Side-chain substitutions in a nanobody against a peptidase C39-like domain

The starting design was a 124-residue nanobody that sat against its target, a peptidase C39-like domain-containing protein from Burkholderia lata, mainly through CDR2 and CDR3. All structures and outcomes here are computer predictions, with binding judged by a model's score for the interface and never measured.

Target sequence: MADCNCPADLLTALTAAGVNAQILAGPLSAQDITNQLKNSRAIGVRIAWSSSNAHFVSVFGIYDTQTQGIWVDVGDPDVGGGVGTTSLDALKANYRSGGGVWTHTYLTA

Starting nanobody: QVQLVESGGGLVQTGDSLRLSCAASGRDFSRYDMGWFRQAPGKERELVAAIWRRNGFAYYADFAKGRFTISRDNAKNMLYLRMSSLKPEDTAVYYCAAKRNAYTVQEFKDADYWGQGTQVTVSS

Modelled complex:
Amino acid sequence: MADCNCPADLLTALTAAGVNAQILAGPLSAQDITNQLKNSRAIGVRIAWSSSNAHFVSVFGIYDTQTQGIWVDVGDPDVGGGVGTTSLDALKANYRSGGGVWTHTYLTA
Amino acid sequence: QVQLVESGGGLVQTGDSLRLSCAASGRDFSRYDMGWFRQAPGKERELVAAIWRRNGFAYYADFAKGRFTISRDNAKNMLYLRMSSLKPEDTAVYYCAAKRNAYTVQEFKDADYWGQGTQVTVSS
Repeated sequence: MADCNCPADLLTALTAAGVNAQILAGPLSAQDITNQLKNSRAIGVRIAWSSSNAHFVSVFGIYDTQTQGIWVDVGDPDVGGGVGTTSLDALKANYRSGGGVWTHTYLTA
Repeated sequence: QVQLVESGGGLVQTGDSLRLSCAASGRDFSRYDMGWFRQAPGKERELVAAIWRRNGFAYYADFAKGRFTISRDNAKNMLYLRMSSLKPEDTAVYYCAAKRNAYTVQEFKDADYWGQGTQVTVSS
């Protein structure tokens, strides 16, 4: 059986660390992301390229440029420096190369 | 903590160009969204332009579009406003401002840090 970074894996790790978290299917809207960040709540994100190829990142910033779209700051341990910025649309449906898709959200309390 | 100091203001003629600079001190300049505001005598302070932290995307007020360019240099901790085709109605004190996590343009009005301002006067 292949290891997959399955949806429950991050929730299990957060629970083991004593962090209350809720898993949701799918991405958050920009408004929901904004509300979480204004309440100082971390957002976990699962990105999948296949049923057996997934990665966990965090969202810790968002801004609406009005004319140039909505952008998010992403904590990604696989990116140099651990931090990057991408459009919200790309995070949802085409994260990095290969078309990674935002499958699950982890809301912390 | 960020301290902001504007420079580059002065008296110029209609049609001239001028570049304002804002030197930022403190840690983590690259994490702040930055903006320029102006305040003319008897008027409320108004946003001129804003630039977000990492990708350099910018917003301009209608009166600034096509004439003003905001830019930042994170390596030097500098914010700039290049103003061209200046008009007497651009006469104002110009302020540099910094905001952490400005989710929308309107949040720049509640900036965390402000400079002292630099006077720009445009004679006819």

Numbering runs sequentially along each chain, without an antibody scheme. In CDR2, Trp52 lay against target Tyr63 and Thr65, and Phe57 against target Thr65, Gln68 and Trp71. Arg53 and Arg54 both formed salt bridges to target Asp73. In CDR3, Tyr103 rested where a target helix meets a strand, Val105 touched target Gln66, and Glu107 paired with target Lys38. Each candidate was made from, and compared with, the parent sequence, meaning the best design up to that point.

The first candidate, R54V, had lower predicted affinity. Arg54 had bridged to target Asp73 and leaned on target Thr85, whereas the variant could not be placed with confidence. Valine is short and uncharged, so loss of the ion pair is a likely cause.

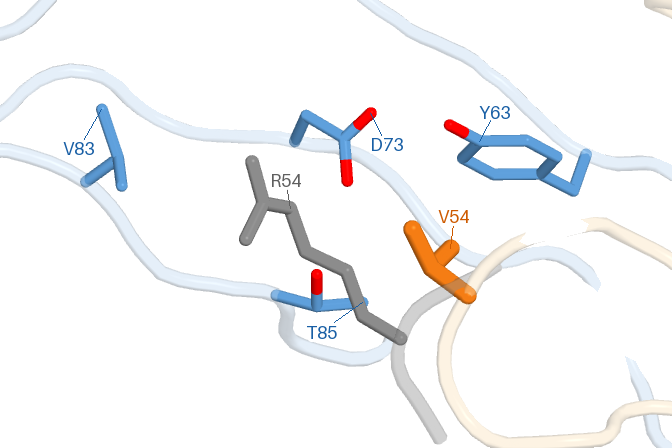
R54V, with the old side chain in gray, the new one in orange, and target Tyr63, Asp73, Val83 and Thr85 in blue. In every panel, a dashed line is a polar contact in that particular model; the text counts only contacts that most of the models share.

With F57E, computed binding went down. The ring had covered target Thr65, Gln68 and Trp71, and no reliable pose emerged with glutamate. A carboxylate is costly to bury and probably suited this partly aromatic surface poorly.

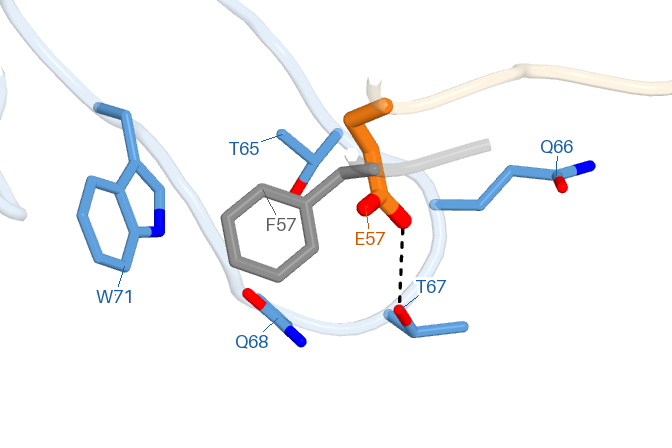
F57E beside target Thr65, Gln68 and Trp71.

Y59G, also in CDR2, was inferior by the score and left the binding mode uncertain. Tyr59 had only grazed target Gln66, which hardly explains the result. Glycine may have made the nanobody's backbone too flexible.

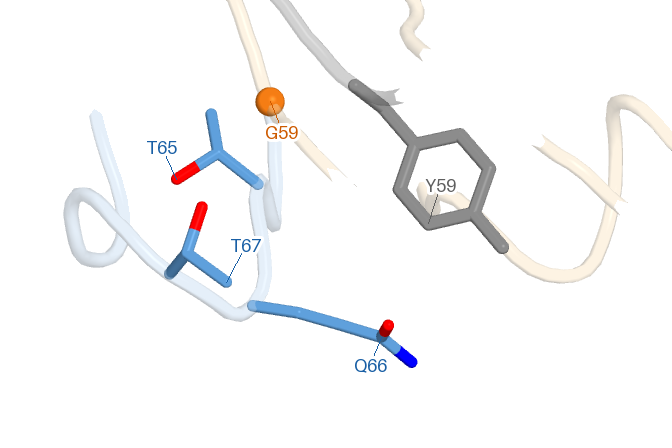
Y59G near target Thr65, Gln66 and Thr67.

A58T raised computed binding and became the parent sequence. Threonine kept alanine's backbone hydrogen bond to target Gln68, but its neighbors shifted. The nanobody's Asn55 gained a hydrogen bond to target Thr85, its Phe57 traded target Gln68 for Tyr63 and Thr85, and its Arg53 lost the salt bridge. The β-branched residue may have helped indirectly by reseating CDR2.

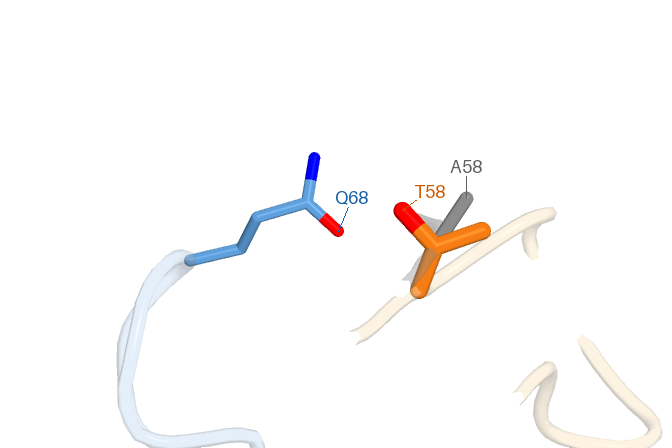
A58T beside target Gln68.

Y103F was superior by the score and was carried forward. Both rings packed against target Thr34, Leu37 and Lys38 on the helix and Ile62 on the strand, and both residues made a main-chain hydrogen bond with target Asp64. The unchanged contacts do not explain the gain, though this largely nonpolar site may have offered the hydroxyl no good partner.

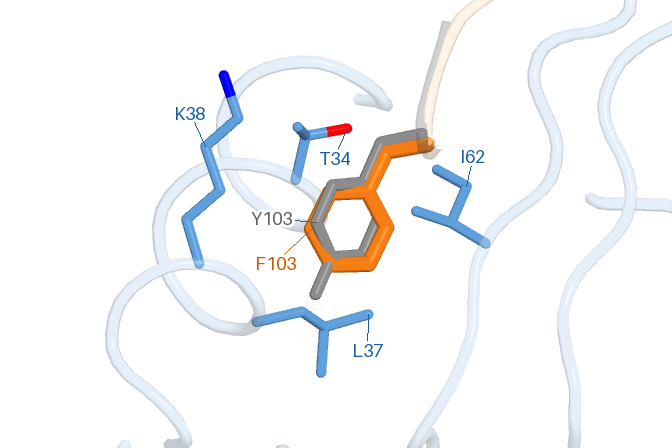
Y103F among target Thr34, Leu37, Lys38 and Ile62.

For R53W/N101A/F103D, predicted affinity was far lower, and the complex could not be modelled reliably. In the nanobody, Arg53 had touched target Tyr63, Asn101 had made no steady contact, and Phe103 had filled the site between helix and strand. Replacing that ring with a charge was the obvious suspect, but three simultaneous changes could not establish it.

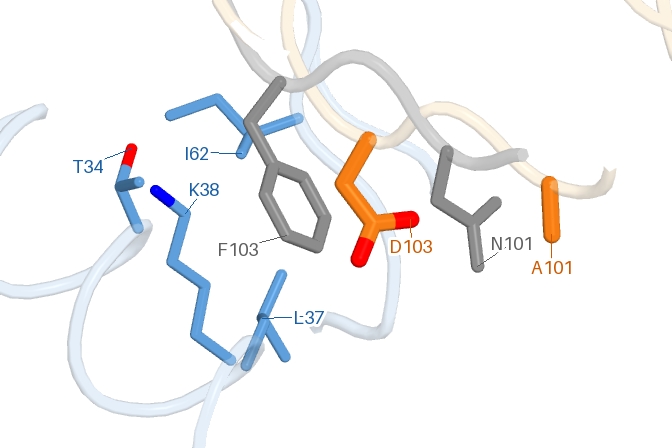
F103D and N101A, with target Thr34, Leu37, Lys38 and Ile62.

R54H/F57Y/T58Q sent computed binding sharply down, with no dependable pose. Mostly neutral histidine replaced a partner of target Asp73, a hydroxyl was added to the ring lying on target Tyr63 and Trp71, and glutamine replaced the threonine bonded through its backbone to target Gln68. Any of these could have contributed.

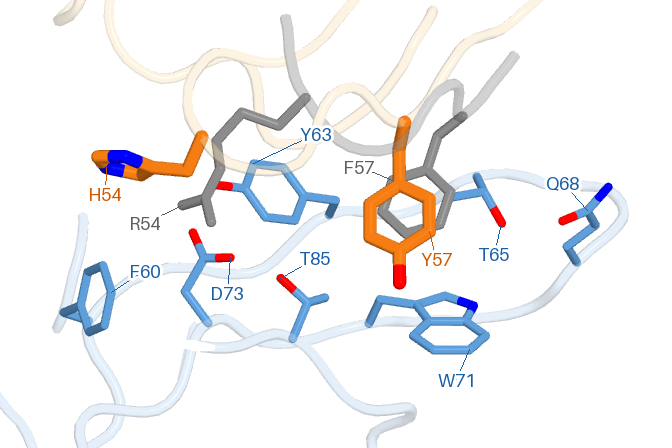
F57Y and R54H, with target Tyr63, Trp71, Asp73 and Thr85.

F57I was inferior by the score. Isoleucine still reached target Tyr63, Thr65 and Trp71, but not Thr85, and the nanobody's Thr104 lost contact with target Asp64. New polar contacts, including a restored salt bridge from Arg53 to target Asp73, apparently did not make up for the reduced packing.

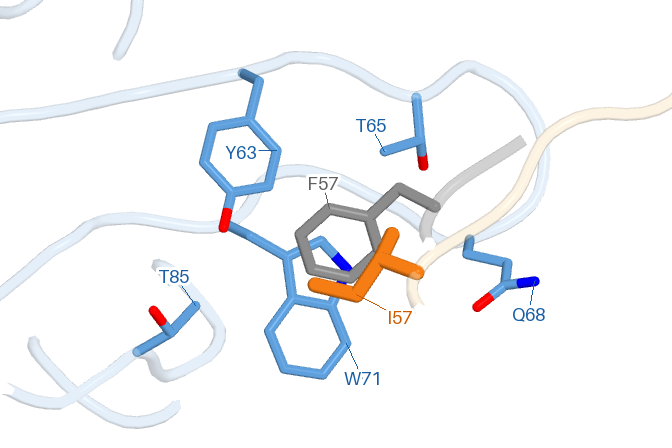
F57I against target Tyr63, Thr65, Trp71 and Thr85.

G56D gave much lower predicted affinity. Gly56 in CDR2 had only brushed target Gln68, and aspartate found no steady partner. Meanwhile, the nanobody's Phe57, Tyr59 and Thr104 lost their contacts with target Thr85, Thr67 and Asp64, respectively. Such scattered losses suggest that glycine allowed a loop shape that aspartate disturbed.

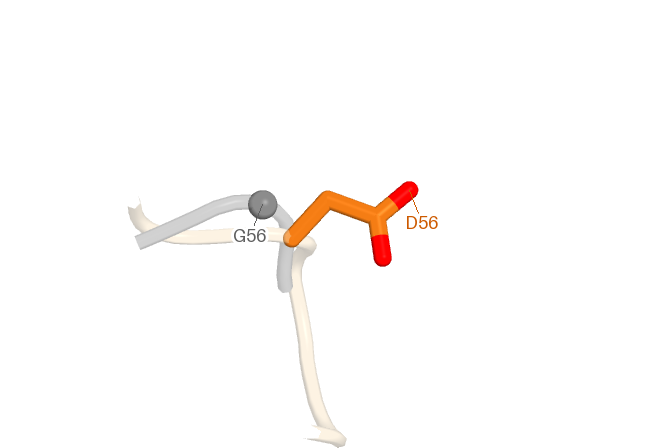
G56D, with no target residue close enough to be drawn.

A102V left computed binding essentially unchanged, and the parent sequence was kept. Either CDR3 side chain made only marginal contact with target Ile62, so the added bulk probably had little to press against. The nanobody's Thr58 gained a backbone hydrogen bond to target Thr67, while its Gln106 lost a hydrogen bond to target Gln66.

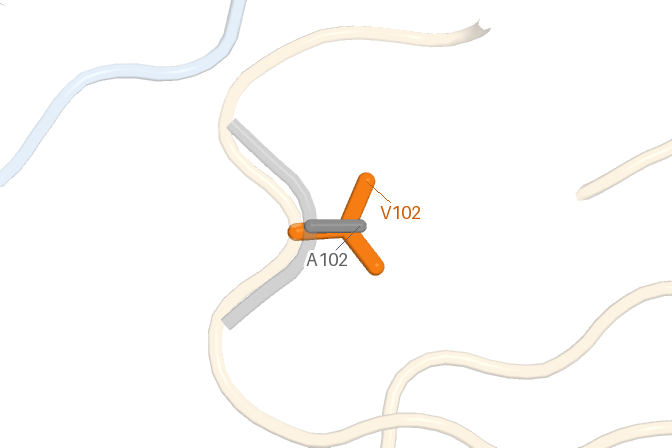
A102V, with no target residue near enough to appear.

R54K/N101D/F103R was greatly inferior by the score and yielded no trustworthy pose. Lysine preserved the charge facing target Asp73, and position 101 had lacked a steady partner. Arginine at 103, which would bring a positive charge to target Leu37, Ile62 and Lys38, seemed the likeliest cause, although this candidate did not isolate it.

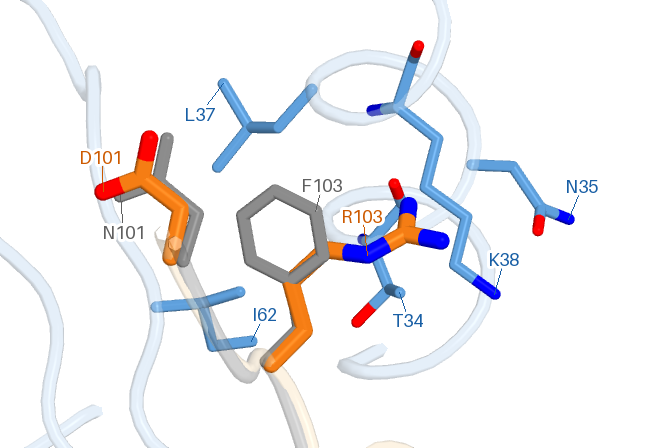
F103R and N101D laid onto the earlier design's pose, with target Thr34, Leu37, Lys38 and Ile62.

F103D alone made predicted affinity far lower, and the pose was again unresolved. Aspartate could not replace the ring's packing on target Leu37 and Ile62, and nearby target Lys38 evidently did not rescue it. This substitution was thus sufficient for a loss like that of the earlier triple containing it.

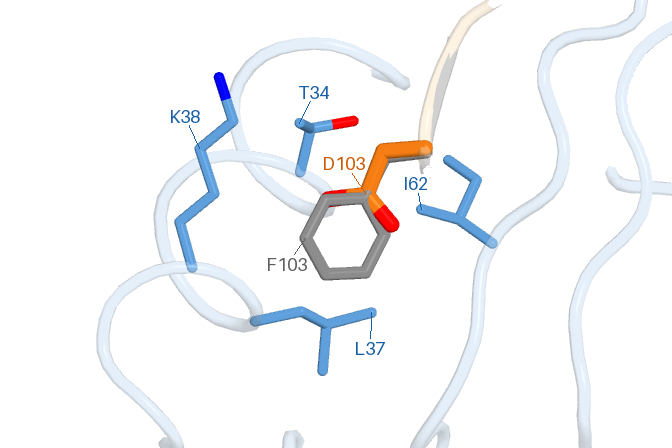
F103D laid onto the earlier design's pose, among target Thr34, Leu37, Lys38 and Ile62.

With T104Y, computed binding fell steeply. Thr104 had rested on target Asp64, but the variant had no convincing placement. A large, rigid ring may not have fitted immediately beside the nanobody's Phe103.

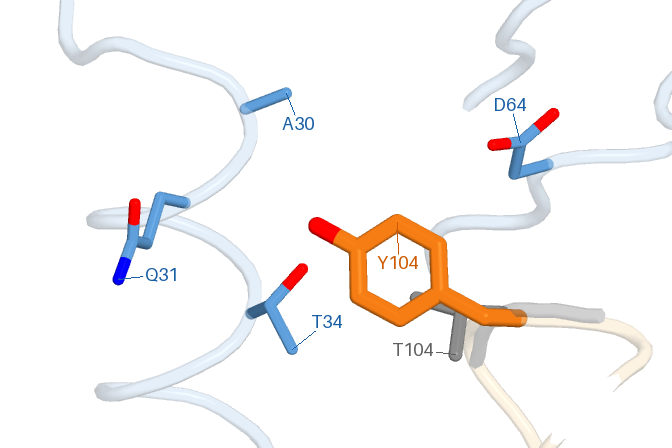
T104Y near target Gln31, Thr34 and Asp64.

R54K/F57I/T104Q had higher predicted affinity and became the parent sequence. Lys54 kept the salt bridge to target Asp73 and added packing on target Tyr63. Ile57 held target Tyr63 and Trp71 but gave up Thr65 and Thr85. Gln104 left target Asp64 for the helix, hydrogen bonding to target Gln31 and packing on Thr34. The nanobody's Tyr59 moved from target Gln66 and Thr67 to Thr65 and Gln68, and the backbone bond to Gln68 passed from its Thr58 to framework Tyr60. No single substitution can be credited. Since F57I alone had been inferior, it either depended on its companions or was outweighed by them.

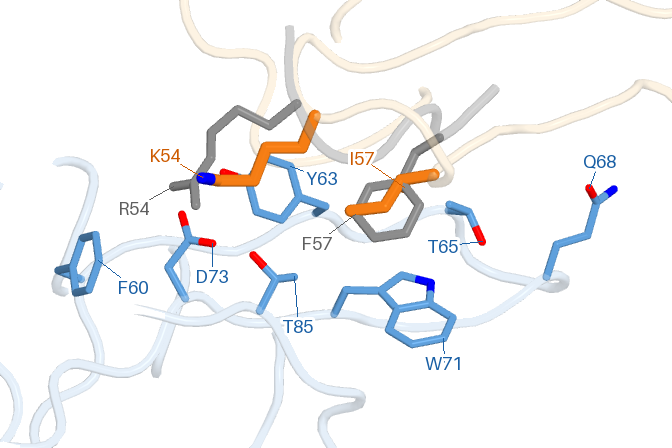
F57I and R54K, with target Tyr63, Thr65, Trp71 and Asp73.

W52N was far inferior by the score. The indole had spanned target Tyr63 and Thr65, and with asparagine the model settled on no clear arrangement. A small polar amide presumably could not replace that broad packing surface.

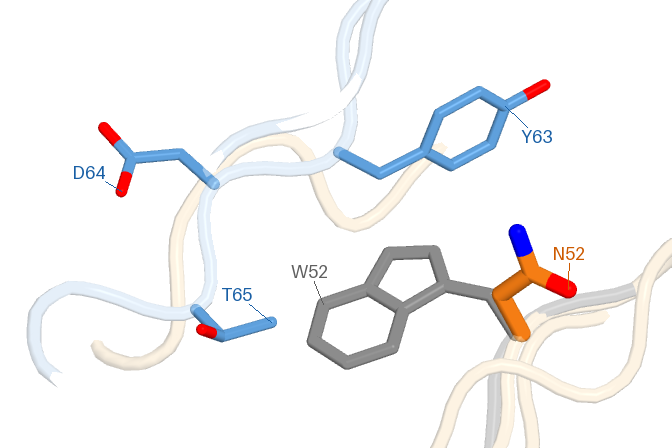
W52N laid onto the earlier design's pose, beside target Tyr63, Asp64 and Thr65.

F103R alone also drove computed binding far down, leaving no reliable pose in place of the ring's contacts with target Thr34, Leu37, Lys38 and Ile62. Both charges had now fared badly here, which pointed to a need for a hydrophobic side chain.

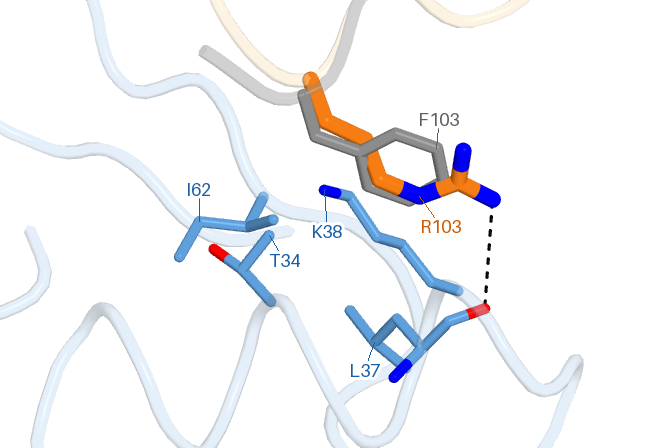
F103R among target Thr34, Leu37, Lys38 and Ile62.

After R53Q, predicted affinity was about the same, so the parent sequence stayed. Glutamine lost arginine's contact with target Tyr63, as did the neighboring Lys54. These contacts appeared to contribute little, and Arg53 had no salt bridge to lose in this parent.

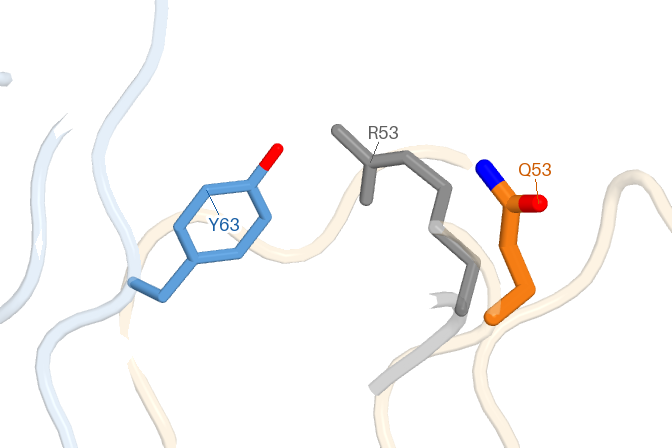
R53Q near target Tyr63.

Q104Y gave far lower predicted affinity and an uncertain pose. It removed the glutamine that had bonded to target Gln31 and packed on Thr34. Because tyrosine had been similarly damaging in place of threonine, poor accommodation of the ring is a better explanation than the lost hydrogen bond alone.

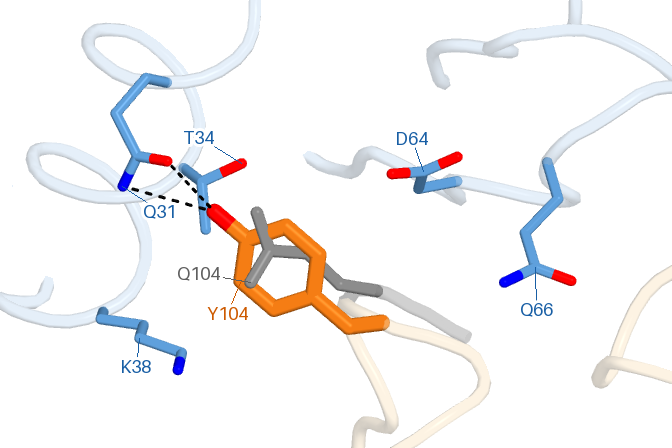
Q104Y near target Gln31, Thr34, Lys38 and Asp64.

The best design overall carried R54K/F57I/A58T/Y103F/T104Q. It was far superior to the starting design by the score, and its interface was predicted with confidence.

Final nanobody: QVQLVESGGGLVQTGDSLRLSCAASGRDFSRYDMGWFRQAPGKERELVAAIWRKNGITYYADFAKGRFTISRDNAKNMLYLRMSSLKPEDTAVYYCAAKRNAFQVQEFKDADYWGQGTQVTVSS

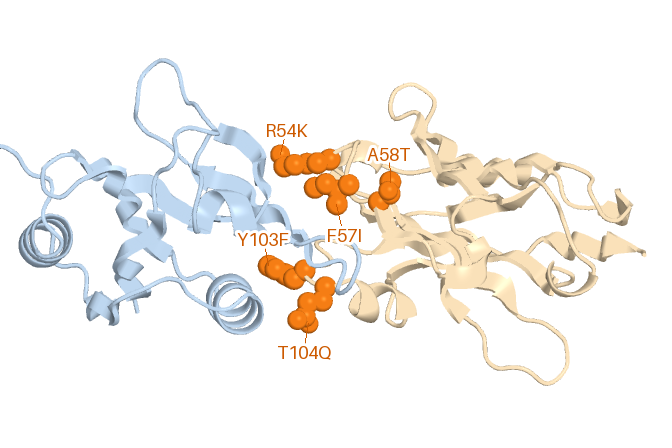
The final complex, with the target in pale blue, the nanobody in pale orange and the side chains that differ from the start as orange spheres.

For this target, the predictions favor two areas of hydrophobic packing bordered by polar contacts. In CDR3, position 103 wants a nonpolar ring, preferably phenylalanine, against target Thr34, Leu37, Lys38 and Ile62, with its backbone bonded to target Asp64. A slim polar residue such as glutamine or threonine suits 104. In the final model, the nanobody's Val105 also bonded to the backbone of target Asp64, its Gln106 to target Gln66, and its Glu107 paired with target Lys38, though these three positions were never varied.

In CDR2, the predictions favor tryptophan at 52 and a hydrophobic residue at 57 over target Tyr63, Thr65 and Trp71, with isoleucine at 57 coming out ahead only alongside Lys54 and Gln104. They also favor a long positive side chain at 54 for target Asp73, glycine at 56, threonine at 58 and tyrosine at 59. Positions 53 and 102 tolerated modest changes without gain. The changes to avoid are a charge at 103, an acid at 56 or 57, tyrosine at 104, loss of the positive charge at 54, and removal of the rings at 52 or 59.